The starting design is a 114-residue nanobody set against a largely helical face of a helix-turn-helix type 11 domain-containing protein from the Parcubacteria group. All structures and binding outcomes described here are computational predictions, and none comes from an assay.

Target: MGICGFVLDQTVQKQDNKQKILDLLQGKGELSNSDIRAVLAVSRRSAVNYTTELEKEGKIEQVGDIGRGVVYRPQK

Starting design: QVQLVESGGGLVQAGGSLRLSCAASGSISNVASDGWYRQAPGKQRELVAAIFSSGRITYADSVKGRFTLSRDNAKNTVYLQMNSLKPEDTAVYYCNVFAENLYWGQGTQVTVSS

Structure prediction before any mutation:
Amino acid sequence: MGICGFVLDQTVQKQDNKQKILDLLQGKGELSNSDIRAVLAVSRRSAVNYTTELEKEGKIEQVGDIGRGVVYRPQK
Amino acid sequence: QVQLVESGGGLVQAGGSLRLSCAASGSISNVASDGWYRQAPGKQRELVAAIFSSGRITYADSVKGRFTLSRDNAKNTVYLQMNSLKPEDTAVYYCNVFAENLYWGQGTQVTVSS
Repeated sequence: MGICGFVLDQTVQKQDNKQKILDLLQGKGELSNSDIRAVLAVSRRSAVNYTTELEKEGKIEQVGDIGRGVVYRPQK
Repeated sequence: QVQLVESGGGLVQAGGSLRLSCAASGSISNVASDGWYRQAPGKQRELVAAIFSSGRITYADSVKGRFTLSRDNAKNTVYLQMNSLKPEDTAVYYCNVFAENLYWGQGTQVTVSS
């Protein structure tokens, strides 16, 4: 596996993980960071990166109170 | 309370096959995903295979082409067919259902000898 293949694999994995979040939201309607971490088996940092990117892309929105009450929902 | 019951683990020679089953003890509504995870000694838990309510099925790269996830809705059971098993597949396998709660099975040991 060359350098080009390694970069493509990481990009594909990131897009796949972001799609998993969207798939989960289709079934559940809202997710916490801990839900994402548990189901995707990813670190807290990765889960934050994925949700931040999805939010910037306009696909999800953050909802909830300050602290640990924050959840994500699909953006309409 | 819904309980997940795993079965089908055991000792098998490399190249062999096993079929894991995960049955729920009751009805679960609004399932967002169900699937299989594994954890080998000294390693972090990893997602092996999952099916989402969207219909999408995902597999870890290390098992693609060898493992097949399927669901029997009449029996409310999820199966993981594991073919061409390798020693590196040795782990405790857990089933998981994400719905109103996050449900985990107790785990079943899979050991693949060379």

Residues are numbered sequentially along each chain, not by an antibody scheme. In the nanobody's CDR2, Phe52 lies against target Lys20, Asp23 and Leu24, while Ser54 and Arg56 make polar contacts with Asp23. Phe98 in CDR3 covers a patch around target Leu24 and Val39, and framework Tyr37 hydrogen-bonds to the backbone of that valine. Each candidate carries replacements in the nanobody and is compared with the parent, the best design up to that point.

The first candidate is Ser53Phe/Glu100Lys. Ser53 in CDR2 hydrogen-bonds to the backbone of target Gly27, and Glu100 in CDR3 has no stable contact. Predicted affinity falls sharply. The candidate cannot be placed reliably on the target, so the contacts do not show whether one replacement or the combination is responsible.

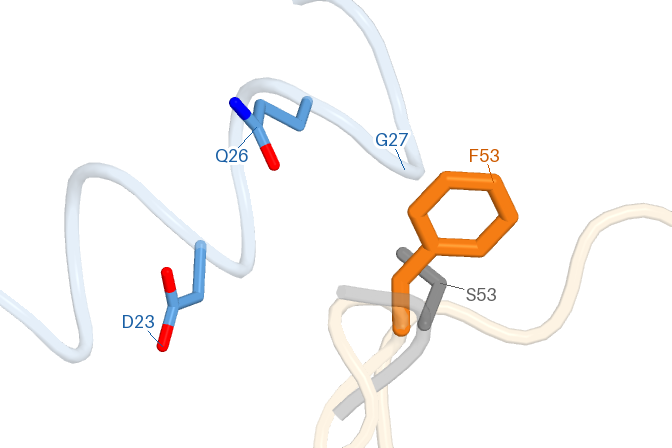
Ser53Phe beside target Asp23, Gln26 and Gly27, with the old side chain gray, the new one orange and target residues blue. Dashes in these pictures mark polar contacts in a single prediction; the text goes by what most predictions agree on, which may be fewer bonds.

Ala32Leu/Phe98Gln alters CDR1, where Ala32 rests on target Gly27 and Lys28, and CDR3, where Phe98 contacts target Leu24, Lys28, Leu31, Asp35 and Val39. The modelled interaction gets much weaker, and no dependable binding arrangement emerges. A polar amide probably suits this partly hydrophobic patch poorly, although the larger residue at 32 may also contribute.

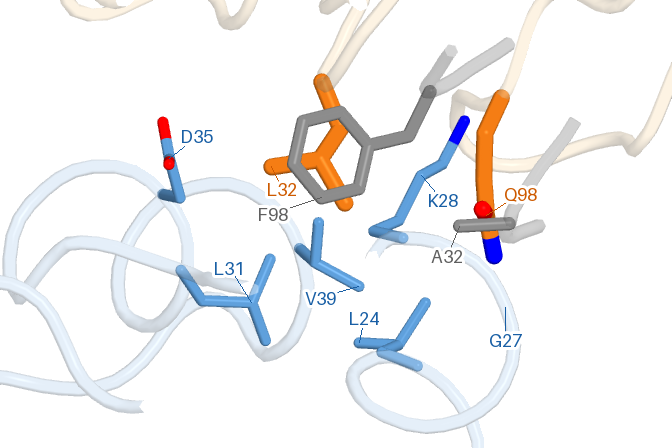
Phe98Gln and Ala32Leu near target Leu24, Gly27, Lys28, Leu31, Asp35 and Val39.

Ser33Asn/Phe98Tyr combines a change at CDR1 Ser33, which only grazes target Leu24 and Val39, with a hydroxyl added to the Phe98 ring. Predicted affinity is far lower, and the docking is uncertain. The hydroxyl may be costly to bury against nonpolar side chains, but its effect cannot be separated from that of Asn33.

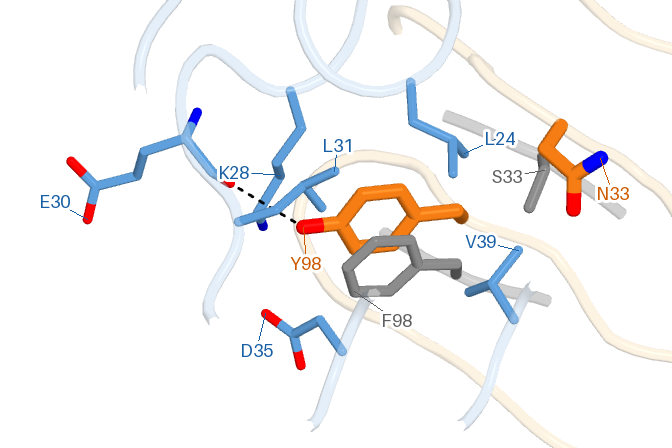
Phe98Tyr and Ser33Asn with target Leu24, Lys28, Glu30, Leu31, Asp35 and Val39.

In Phe98Leu/Ala99Arg, the ring on the same patch becomes aliphatic, and Ala99, in marginal contact with target Lys28, becomes long and cationic. Predicted affinity falls. With no reliable model of this complex, the cause remains open, and the result says little about either residue alone.

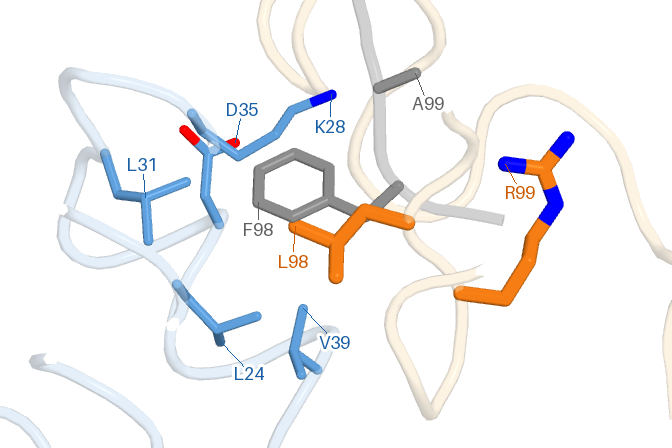
Phe98Leu and Ala99Arg near target Leu24, Lys28, Leu31, Asp35 and Val39.

Ala32Trp/Ala99Glu replaces both alanines near target Lys28, the first of which also rests on target Gly27. The modelled interaction gets weaker. Trp32 meets the same residues as the alanine, Glu99 only brushes Lys28 without forming a salt bridge, and binder Tyr37 gains contact with target Ala41. These contacts do not explain the decline.

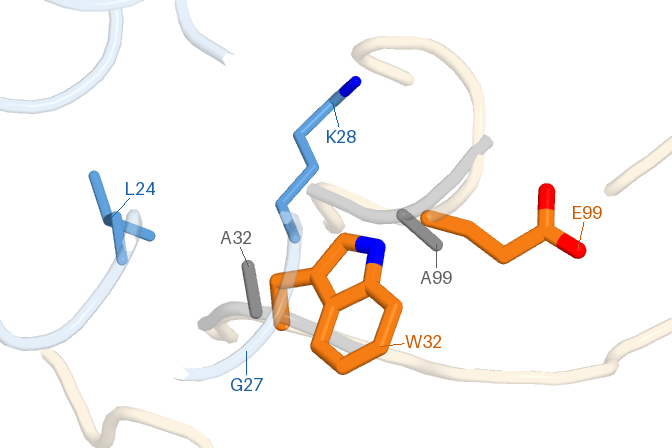
Ala32Trp and Ala99Glu beside target Leu24, Gly27 and Lys28.

Ser54Ile/Phe98Ile puts a branched hydrocarbon in place of both the serine that hydrogen-bonds to target Asp23 and the ring on the hydrophobic patch. The result is a large fall in predicted affinity, with no well-defined pose. Isoleucine at 54 would bring nonpolar bulk up to a carboxylate, and at 98 its branching close to the backbone may fit poorly.

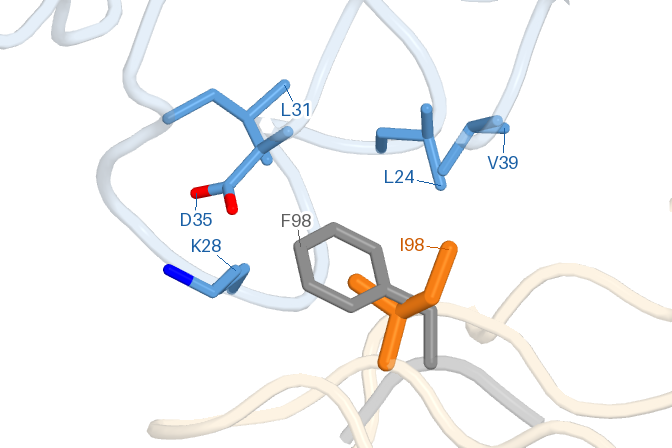
Phe98Ile against target Leu24, Lys28, Leu31, Asp35 and Val39.

Phe52Gln/Ser54Val changes the ring lying on target Lys20, Asp23 and Leu24 together with the serine bonded to Asp23. Predicted affinity is much lower, and the nanobody's position is unresolved. Glutamine offers less nonpolar surface to the helix and valine lacks a hydroxyl, so either could account for the loss.

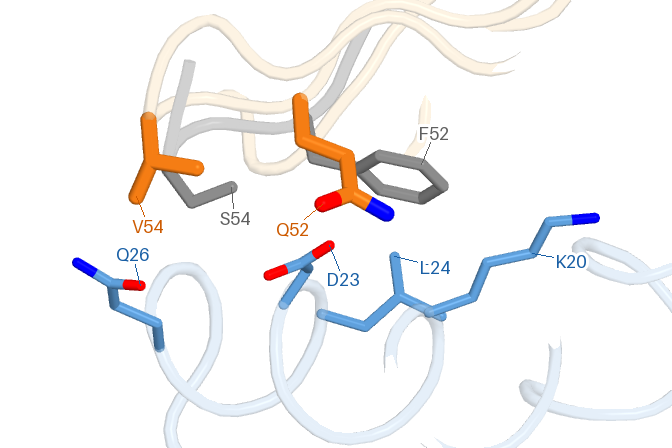
Phe52Gln and Ser54Val, laid onto the parent's pose, near target Lys20, Asp23, Leu24 and Gln26.

Ser54Tyr/Leu102Val enlarges the partner of target Asp23 and shortens CDR3 Leu102, which lightly touches target Ala38 and Val39. The modelled interaction becomes far weaker, leaving no trustworthy placement. Tyrosine retains a hydroxyl but holds it much farther from the backbone, which suggests that size matters at 54, though Val102 is not excluded as a cause.

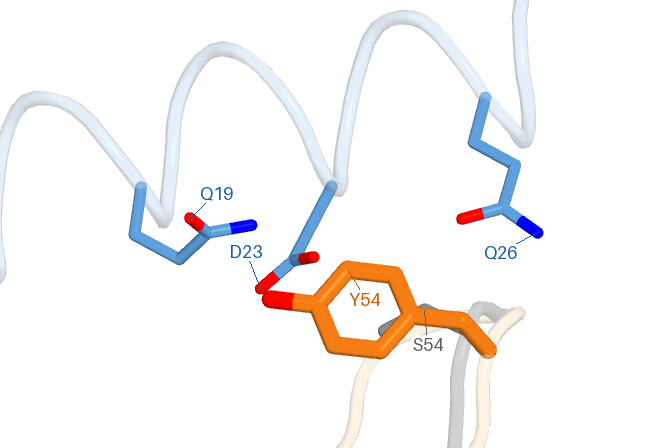
Ser54Tyr, overlaid on the parent's pose, with target Gln19, Asp23 and Gln26.

Phe52Leu/Ser53Gln replaces neighbors in CDR2, the ring on target Lys20, Asp23 and Leu24 and the serine bonded to the target Gly27 backbone. Predicted affinity is lower. The new contacts cannot be assigned with confidence, but leucine may cover the helix less well than a flat ring does.

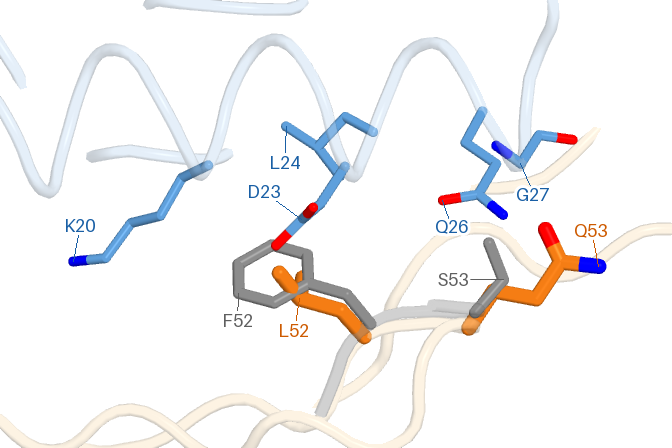
Phe52Leu and Ser53Gln beside target Lys20, Asp23, Leu24, Gln26 and Gly27.

Phe52His/Arg56Asn makes that ring smaller and more polar and removes Arg56, which lies against target Gln19 and forms a salt bridge with target Asp23. Predicted affinity falls steeply, and no reliable complex is obtained. Every candidate lacking Phe52 has fared worse, pointing to a preference for a large nonpolar ring, although each carries a second replacement.

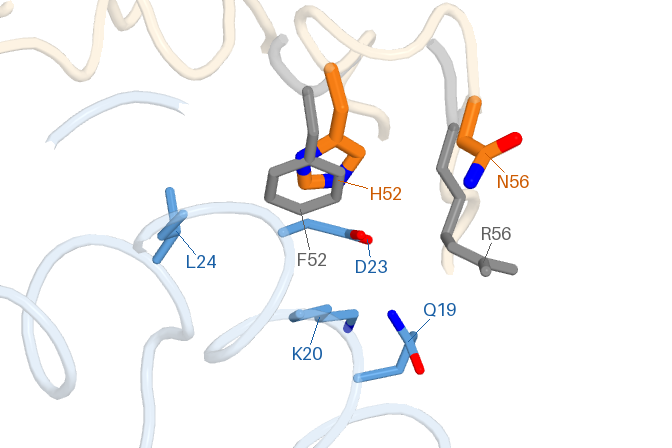
Phe52His and Arg56Asn, placed on the parent's pose, near target Gln19, Lys20, Asp23 and Leu24.

Asp34Ser/Ser53Phe pairs a change at CDR1 Asp34, which has no persistent target contact, with replacement of the serine bonded to target Gly27. The modelled interaction is much weaker and its geometry uncertain. Ser53Phe has now appeared in two unfavorable pairs, but neither tests it alone, and Asp34 could matter indirectly by supporting the loops.

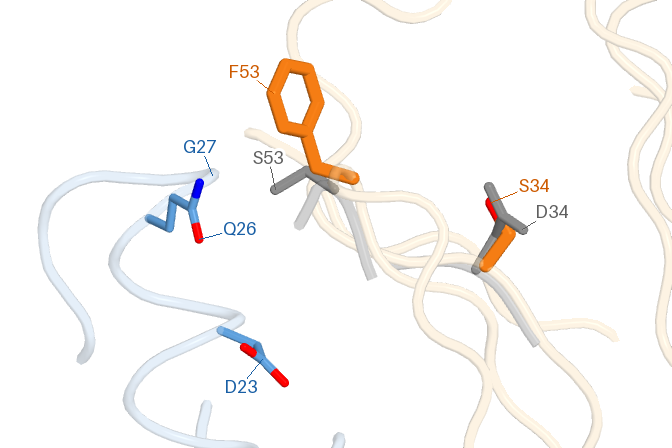
Ser53Phe and Asp34Ser, superimposed on the parent's pose, with target Asp23, Gln26 and Gly27.

Asp34Glu/Leu102Ala lengthens the noncontacting aspartate and trims the leucine that skims target Ala38 and Val39. Predicted affinity falls. Neither new residue makes a lasting contact with the target. The lost nonpolar contact at 102 may matter despite being light, or position 34 may act indirectly.

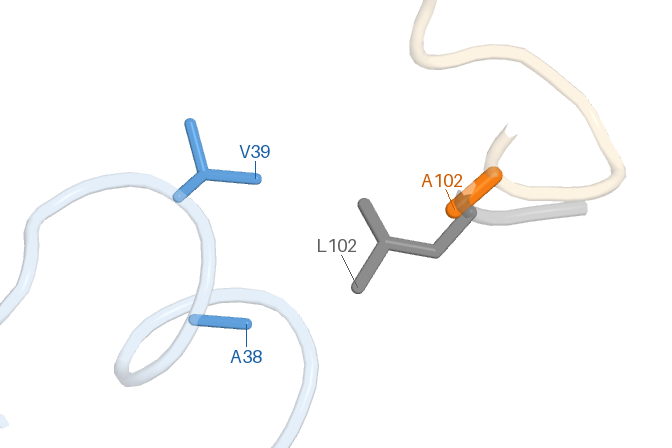
Leu102Ala near target Ala38 and Val39.

Phe98Leu/Glu100Lys, still made on the starting design, changes the ring on the hydrophobic patch and reverses the charge of the noncontacting Glu100. Predicted affinity rises, and this candidate becomes the parent. Leu98 keeps contact with target Lys28, Asp35 and Val39 but not Leu24 or Leu31, and Lys100 just reaches Lys28. Binder Tyr37 now rests against target Ala41 and binder Leu102 against target Ala38, while binder Ser54 loses its hydrogen bond to target Asp23.

The smaller hydrophobe may let the nanobody settle closer to the target's Ala38 region. Both replacements appeared earlier in unfavorable pairs, so their effects seem to depend on what accompanies them.

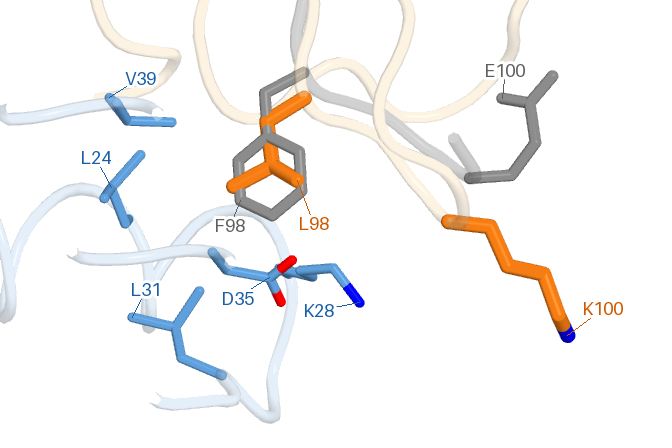
Phe98Leu and Glu100Lys with target Leu24, Lys28, Leu31, Asp35 and Val39.

Ala99Lys/Asn101Gly alters CDR3 at Ala99, which grazes target Lys28, and at Asn101, which has no stable contact. The modelled interaction gets stronger, and both replacements are carried forward. Lys99 likewise only grazes Lys28 and Gly101 makes no steady contact, so direct interactions do not explain the gain. Glycine may allow a more favorable turn in the loop.

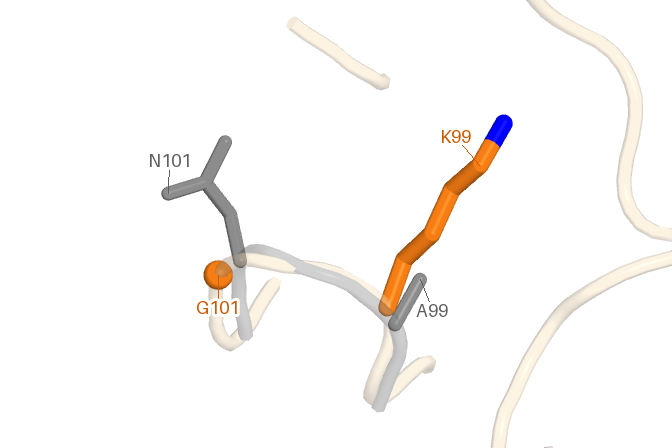
Ala99Lys and Asn101Gly, with no target residue close enough to be drawn.

Arg56Leu/Leu102Trp removes the arginine, which in this parent forms salt bridges with target Asp16 and Asp23, and enlarges the leucine resting on target Ala38. Predicted affinity is essentially unchanged, and the parent is retained. Leu56 lies against target Asp16, Gln19 and Lys20, while Trp102 hydrogen-bonds to target Asp35 and contacts Ala38 and Val39. Binder Tyr37 leaves target Val39 and bonds to the Ala38 backbone instead. The new contacts plausibly just offset those given up.

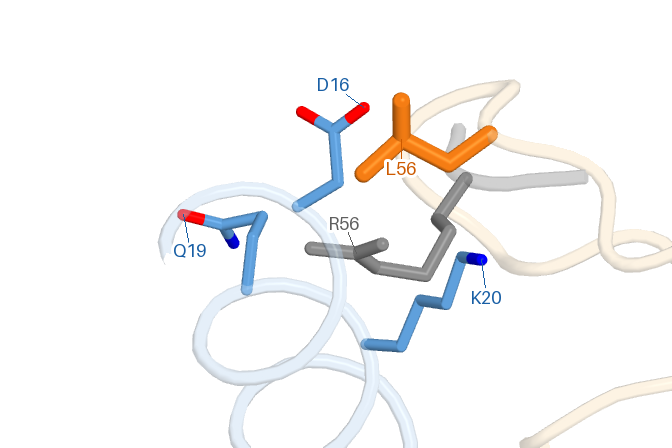
Arg56Leu near target Asp16, Gln19 and Lys20, with the parent laid onto the new pose.

Ser53Phe/Arg56Thr gives up the serine's hydrogen bond to target Gly27 and the arginine's salt bridges with target Asp16 and Asp23. Predicted affinity is higher, making this the new parent. Phe53 lies across target Asp23, Gln26 and Gly27 and makes a backbone hydrogen bond to Asp23, which Thr56 touches only lightly. Binder Phe52 extends to target Val39 and Leu40, and binder Ala32 trades target Lys28 for Leu24.

Lacking a side chain, target Gly27 probably leaves a flat surface that a ring can cover. Because Ser53Phe accompanied large losses earlier, that fit may depend on the shorter residue at 56 or on the altered CDR3.

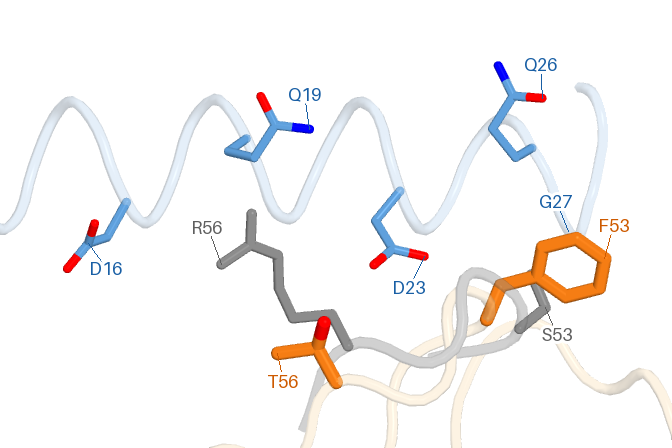
Ser53Phe and Arg56Thr beside target Asp16, Gln19, Asp23, Gln26 and Gly27.

Ser54Trp/Leu102Phe places aromatic residues at Ser54, now bonded to target Asp23 through both backbone and side chain, and at Leu102, which rests on target Ala38. Predicted affinity falls sharply, and no credible pose is found. Position 54 is the likelier cause, since every larger residue tried there accompanies a large loss, whereas an earlier candidate accommodated tryptophan at 102.

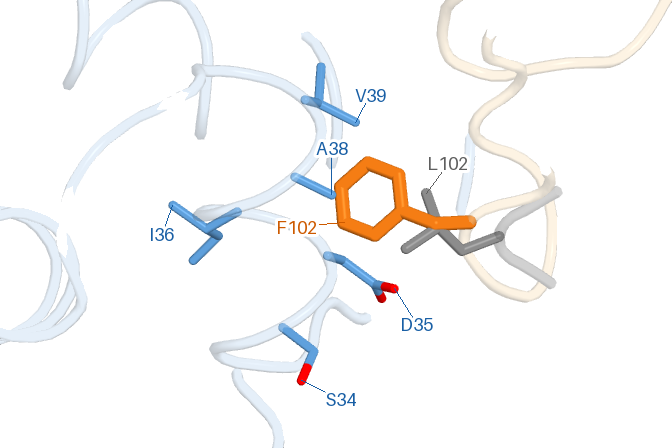
Leu102Phe, laid onto the parent's pose, near target Ser34, Asp35, Ile36, Ala38 and Val39.

The best design overall is Ser53Phe/Arg56Thr/Phe98Leu/Ala99Lys/Glu100Lys/Asn101Gly. Its predicted affinity is far higher than that of the starting design, and its interface is modelled with confidence.

Final design: QVQLVESGGGLVQAGGSLRLSCAASGSISNVASDGWYRQAPGKQRELVAAIFFSGTITYADSVKGRFTLSRDNAKNTVYLQMNSLKPEDTAVYYCNVLKKGLYWGQGTQVTVSS

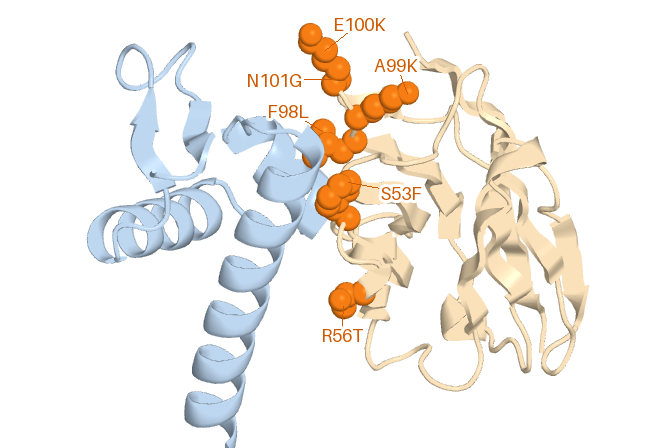
The whole final complex, with the target pale blue, the binder pale orange and side chains that differ from the start as orange spheres.

Against this target, the predictions favor nonpolar coverage of the helical face, supported by hydrogen bonds to Asp23 and the target backbone. In CDR2 they favor Phe52 across target Lys20, Asp23, Leu24, Val39 and Leu40, a small polar Ser54 at Asp23 and, alongside Thr56 and the revised CDR3, Phe53 over Gly27. The salt bridges from binder position 56 appear dispensable.

In CDR3 they favor Leu98 against target Lys28, Asp35 and Val39, accompanied by Lys99, Lys100 and Gly101, with the backbone of Lys100 bonded to Lys28. A sizable hydrophobe at 102 covers target Ala38, as does framework Trp104. Binder Ala32 on target Leu24 and Gly27, Tyr37 on Val39 and Ala41, and Thr58 on Lys20 complete the interface.

The predictions disfavor bulk at binder positions 32 and 54, loss of the phenyl ring at 52, polar groups at 98 and truncation at 102. Because replacements were always made in pairs, each of these preferences is an inference that may depend on the surrounding sequence.